The starting design was a 63-residue, four-helix minibinder against cellulose synthase from Variovorax, possibly just one domain of that protein. All structures and outcomes here came from prediction, and none was measured.

Target: METGATFIDYYDKKSCSSQWLEFNRGMAAELSAGLPPEDLRQLFCRVGQHFAQALPIPPCRTLEELQDRFNEHWDRIDWGFTVLSEESDGVAITHACSPIAMAFGPETTGWSVGFFEGVYQAWFDSQRMPASLRVQALKTAAAQGEPRVDLRLSKVAA

Starting design: MSLKELLSTPEGRKILYEEAEKLKEKGELSPMQAQIVRLAKLQDKNPSKGMDVPEAFYNVANR

This is the structural model for those sequences.
């Protein structure tokens, strides 16, 4: 039972480098003062699309394989990890240990989650997802400041 | 043992639960550690992710 240090050590690894922390938070504060949340969410969605294009996912057969390929990227850069879950009305996407609230400030999560919408949308599009489906962050996401983002793959509203 | 290795097996997840309870009793369980425990519990409830990607898309599109 000497693995307790491993669990604590993972917690001690910071989710945003001190080189970038104050810059990111200053940028977020300036953006928030100048733009409505809907525009900021779209901006972060486009950033997520660029991110996904730079980190492609090969064709995958199963949801388990897809999750593993996502997590190869996330683990390499210390951006938490993904759990995919099949549900009766969609595919649930849980992004755990997300650095985004620390990096930009916990008050930004209402719009900064757009980044993950963009990343996962682009990754699922690369798996030939039909145009009738969309990835969207859930309004019932974890409490503000919690390092978790919940998204769902579901039908586009008509 | 890495976090990834601990999450990958039921035995590793049991270790996580035991350590989390110790930290919780001390009032030292962080929000990130609590989330990891919740994620481990999700994996216990959903042991198979073998559904084909095209099947998952079809099911969502036709619900």
């Amino acid at each position: 039972m000497e693995t307790g240090a491993t669990f604590i050590d993972y917690y001690d690894k910071k989710s945003c480098s001190s080189q970038w922390l104050e810059f990111n938070r200053g940028m977020a504060a300036e953006l928030s003062a100048g733009l409505p949340p809907e525009d900021l969410r779209q901006l972060f969605c486009r950033v997520g699309q660029h991110f996904a294009q730079a980190l492609p996912i090969p064709p995958c057969r199963t949801l388990e394989e897809l999750q593993d390929r996502f997590n190869e990227h996330w683990d390499r850069i210390d951006w938490g990890f993904t759990v995919l879950s099949e549900e009766s009305d969609g595919v649930a996407i849980t992004h755990a240990c997300s650095p985004i609230a620390m990096a930009f400030g916990p008050e930004t999560t209402g719009w900064s989650v757009g980044f993950f919408e963009g990343v996962y949308q682009a990754w699922f599009d690369s798996q030939r997802m039909p145009a009738s489906l969309r990835v969207q962050a859930l309004k019932t996401a974890a409490a503000q400041g919690e390092p978790r983002v919940d998204l769902r793959l579901s039908k586009v509203a008509a | 043992m890495s976090l990834k290795e601990l999450l990958s097996t039921p035995e590793g997840r049991k270790i996580l639960y035991e350590e989390a309870e110790k930290l919780k009793e001390k009032g030292e369980l962080s929000p990130m550690q609590a989330q990891i425990v919740r994620l481990a519990k999700l994996q216990d409830k959903n042991p198979s992710k073998g559904m084909d990607v095209p099947e998952a898309f079809y099911n969502v599109a036709n619900r």

The binder's first three helices covered a largely nonpolar patch: L3 and L7 lay against target F81, L16 and I36 against target F7, and L39 against target F81, V83 and A96. Binder M51 and V53 made backbone hydrogen bonds with target L63 and R61, respectively. Helix 4 set F57 into a pocket including target F124, M129, L133 and L153.

## Variant 1

E19D and L42Q altered helix 2 and 3 residues that met target G4 and grazed target V83 and S85, respectively. In helix 4, F57L changed the pocket residue, and V60I its neighbour on target G90, L133 and S154. The set was predicted to be deleterious. No reliable pose emerged, leaving the cause unresolved.

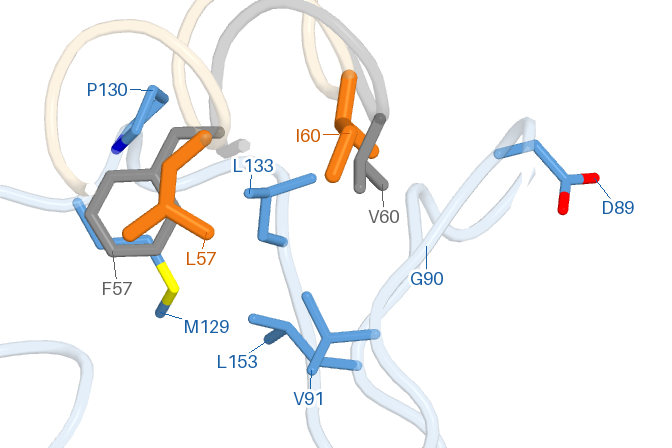
F57L and V60I near target M129, P130, L133 and L153, with old side chains gray, new ones orange and target residues blue. Only one of the repeated predictions is pictured each time, with dashes for its possible hydrogen bonds; only those that persist from model to model count as bonds in the text.

## Variant 2

M1R, L3R, L23F and Q43F came together. M1 had no stable partner, L3 touched target F81, L23 touched target I8, and Q43 grazed target Q67. The predicted effect was neutral, so the start remained the running best. R3 formed a salt bridge with target D75 while binder K4 switched from that residue to target D68, and F43 reached target V83. Gains and losses may have cancelled.

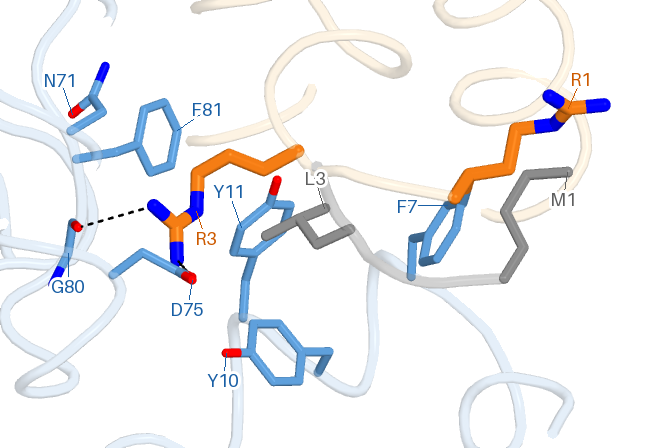
L3R and M1R, with target Y11, D75, G80 and F81.

## Variant 3

V53I and A61L enlarged two helix 4 residues. V53 rested on target R61, T62 and L63, while A61 only brushed target S132, L133 and K155. The pair was predicted to be neutral and was dropped. I53 added target C60 and L66, and L61 met target P130 and L133, but binder F57 lost target Q127 and R128, perhaps offsetting the extra packing.

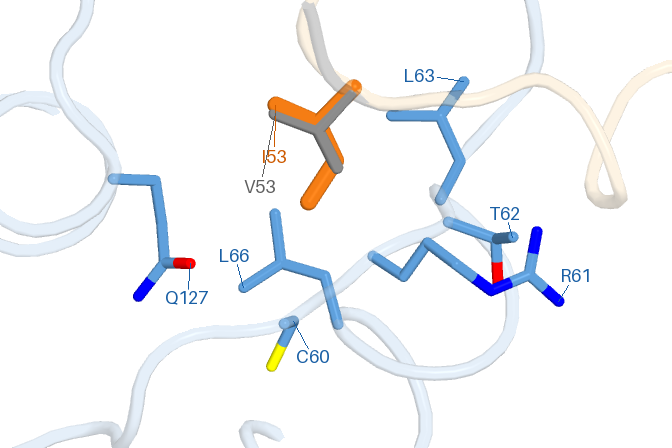
V53I beside target C60, R61, T62, L63 and L66.

## Variant 4

I15S and E19G changed helix 2 residues lying by target T3 and G4, respectively. M51H and R63Y changed loop residues touching target E86 and D89. Prediction rated the combination deleterious, with no dependable pose. Glycine and serine may have destabilized the helix, but no swap was isolated.

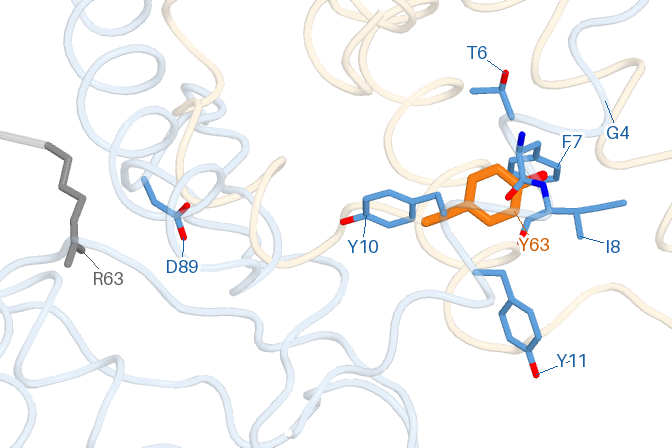
R63Y laid onto the earlier pose, with target F7, Y11 and D89 among the residues drawn.

## Variant 5

M32Y replaced a helix 3 methionine lying on target Y11, C97 and P147, and A61L again replaced the alanine near target L133. This variant was predicted to be neutral and was not kept. Y32 retained target C97 and P147, and L61 gained packing and a backbone hydrogen bond to target K155. Losses elsewhere, including the salt bridge from binder K4 to target D75, may have balanced this.

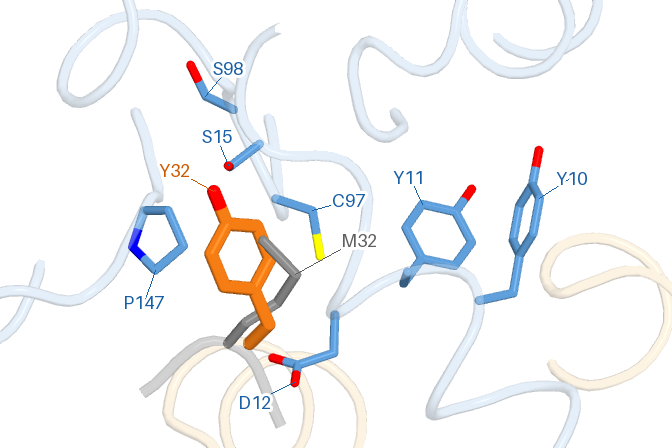
M32Y near target Y11, C97 and P147.

## Variant 6

R38N replaced a helix 3 arginine that paired with target E146 but also sat close to target R148. This single swap was predicted to be strongly beneficial and gave the new running best. N38 made no lasting contact, while binder S2 gained a hydrogen bond to target D75 and binder L3 reached target G80 and C97. Relieving repulsion between two positive charges plausibly outweighed the lost salt bridge, a reminder to judge a charge by all its neighbours.

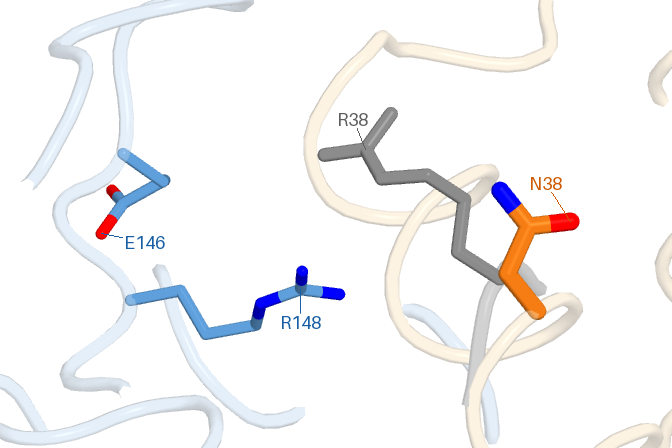
R38N with target E146 and R148.

## Variant 7

M32Y and A61L returned alongside L39M and D52T. In the running best, M32 touched target Y11, A61 grazed target L133, L39 covered target F81, V83 and T94, and loop residue D52 paired with target R61. The four were predicted to be beneficial and were carried forward.

Y32 met target D12, C97 and P147, M39 added target A96, L61 met target P130 and L133, and T52 gave up the salt bridge. Broader nonpolar coverage may have helped. The earlier neutral result for M32Y with A61L points toward the other two swaps, but the background had changed, so credit stays with the group.

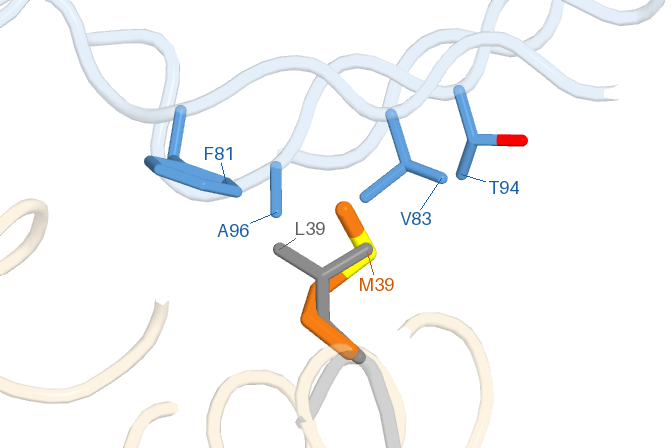
L39M against target F81, V83, T94 and A96.

## Variant 8

K45Q altered a helix 3 residue without a regular partner, and M51L the loop residue between target L63 and E86. The outcome was predicted to be neutral, leaving the running best unchanged. L51 kept the hydrogen bond to target L63, probably because that bond uses only backbone atoms.

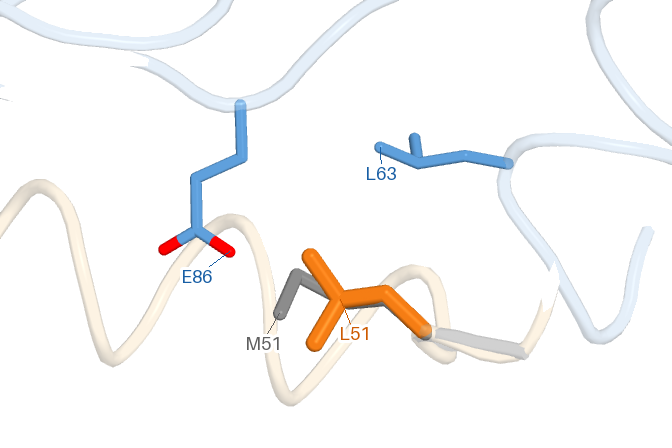
M51L with target L63 and E86.

## Variant 9

L3A shortened the leucine on target G80, F81 and C97, and Y32D replaced the ring on target D12, C97 and P147. Together they were predicted to be strongly deleterious, and the binder could not be placed with confidence. Both removed nonpolar surface, and the aspartate may also have repelled target D12.

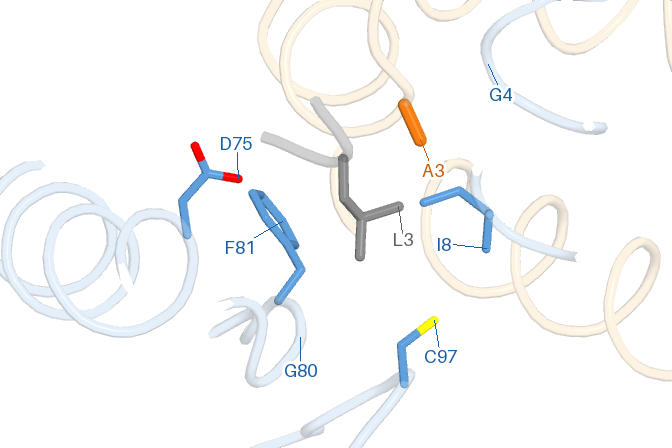
L3A laid onto the earlier pose, with target G80, F81 and C97.

## Variant 10

L3F and L7A changed both helix 1 leucines that touched target F81. The prediction was strongly deleterious. The pose shifted, neither new residue held a contact, and binder S2 lost its hydrogen bond to target D75. A larger side chain at one position apparently could not make up for a smaller one a turn away.

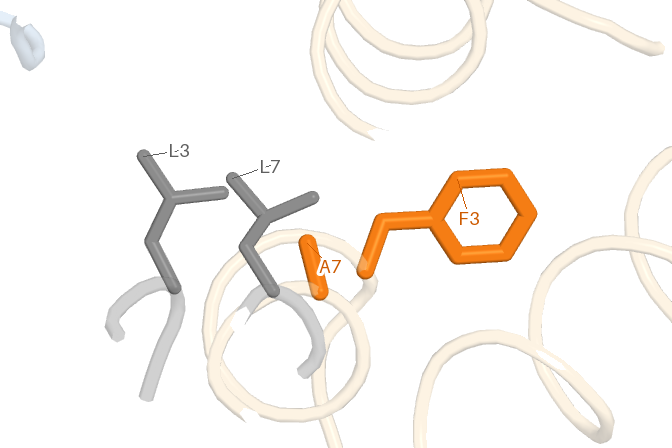
L3F and L7A, with the old binder laid onto the new pose.

## Variant 11

L6F changed a helix 1 residue lacking stable contacts, and A56F a helix 4 alanine against target L63. These swaps were predicted to be strongly deleterious. F6 grazed target T6 and F56 reached target L153, but binder Q43 lost target F81 and binder V60 lost target G90. The added bulk may have disturbed how the helices sat.

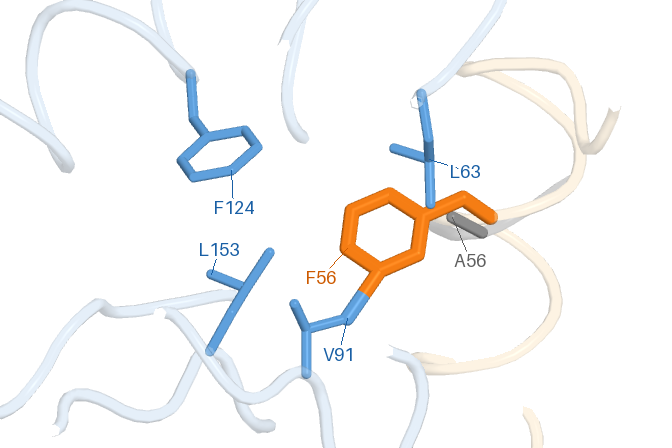
A56F among target L63, V91, F124 and L153.

## Variant 12

This variant combined M1L, S2N, E19I and A56K. M1 and E19 had brushed target F7 and E2, respectively, S2 had hydrogen-bonded to target D75, and A56 had touched target L63. It was predicted to be strongly deleterious and gave no trustworthy pose. Lysine in a nonpolar site is one plausible cause, though the other swaps cannot be excluded.

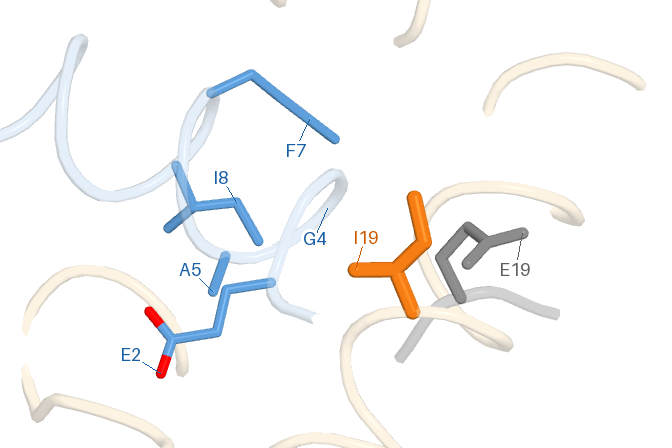
E19I with target E2, G4, A5, F7 and I8.

## Variant 13

L16I changed a helix 2 leucine that by now had no consistent contact, and M51L revisited the residue on target L63 and E86. The pair was predicted to be beneficial and entered the running best. I16 and binder E19 both met target F7, binder K4 paired with target D68, and L51 kept its backbone bond. Since M51L with K45Q had been neutral, better seating of helix 2 is a reasonable inference, although L16I was never tried alone.

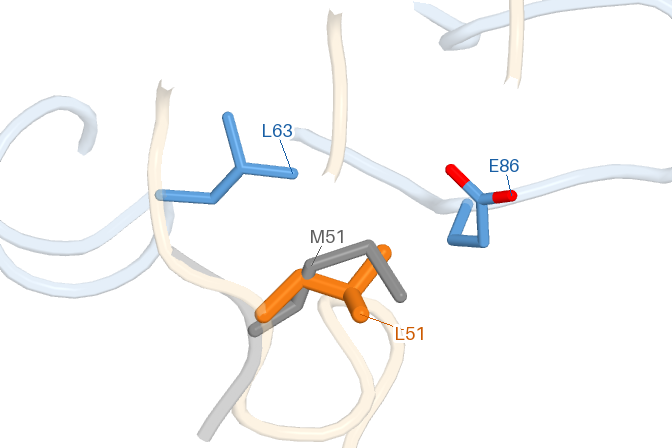
M51L beside target L63 and E86.

## Variant 14

F57L alone replaced the ring lying among target F124, Q127, M129, P130, L133 and L153. It was predicted to be strongly deleterious. Leucine kept target M129, P130 and L133 but lost the rest, suggesting that a smaller hydrophobic residue underfilled the pocket. This may also have contributed to the outcome of variant 1.

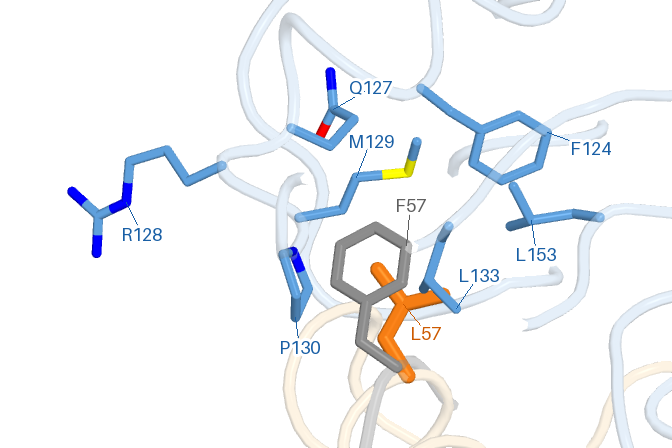
F57L among target F124, Q127, M129, P130, L133 and L153.

## Variant 15

L7F and V53I enlarged residues on target F81 and on target T62 and L63, respectively. M39L and L61A reversed earlier swaps, at target V83 and its neighbours and at target P130 and L133. The combination was predicted to be deleterious. F7 and I53 gained contacts and L39 kept the same partners, but A61 lost its packing and its backbone bond to target K155. That loss, or disturbed contacts at binder L3 and K4, could account for the result.

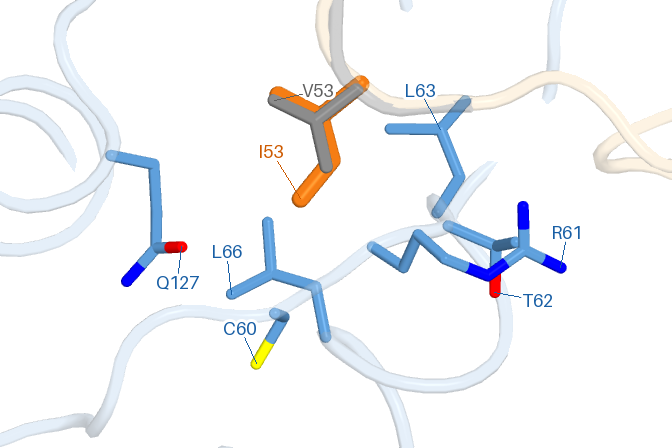
V53I with target C60, R61, T62, L63, L66 and Q127.

## Variant 16

V53I alone changed the valine that touched target T62 and L63 and bonded to the backbone of target R61. It was predicted to be neutral and was not kept. I53 preserved the bond and reached target C60, L66 and Q127, while binder F57 lost target Q127. Extra contacts thus brought no predicted gain, and variant 15 probably suffered from its other swaps.

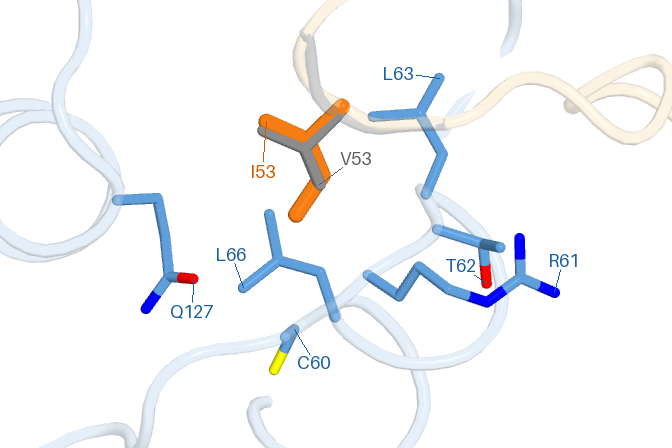
V53I near target C60, R61, L63, L66 and Q127.

## The final design

Variant 13 was the overall best, carrying L16I, M32Y, R38N, L39M, M51L, D52T and A61L. It was predicted to be far better than the start, with a confidently modelled interface.

Final design: MSLKELLSTPEGRKIIYEEAEKLKEKGELSPYQAQIVNMAKLQDKNPSKGLTVPEAFYNVLNR

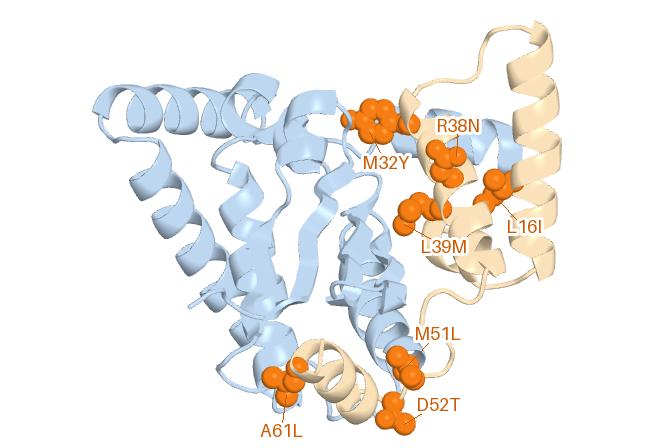
The final complex, with the target pale blue, the binder pale orange and side chains that differ from the start as orange spheres.

## What the target wants

The predictions favor a binder that covers two nonpolar regions. Around target F7, F81, V83 and C97, they favor leucines at binder positions 3 and 7, supported by I16, Y32, I36 and M39, although none of these was tested singly. In the pocket by target F124 and L153, they favor phenylalanine over leucine at position 57, flanked by a small A56 and nonpolar V60 and L61. Between these regions, positions 51 and 53 supply backbone hydrogen bonds and tolerate similar hydrophobic side chains.

At position 38, the predictions favor a short, uncharged asparagine over an arginine near target R148, even at the cost of a salt bridge. On the less certain evidence of combined swaps, they also favor avoiding alanine at positions 3 and 7, negative charge at 32, and bulk or charge at 56.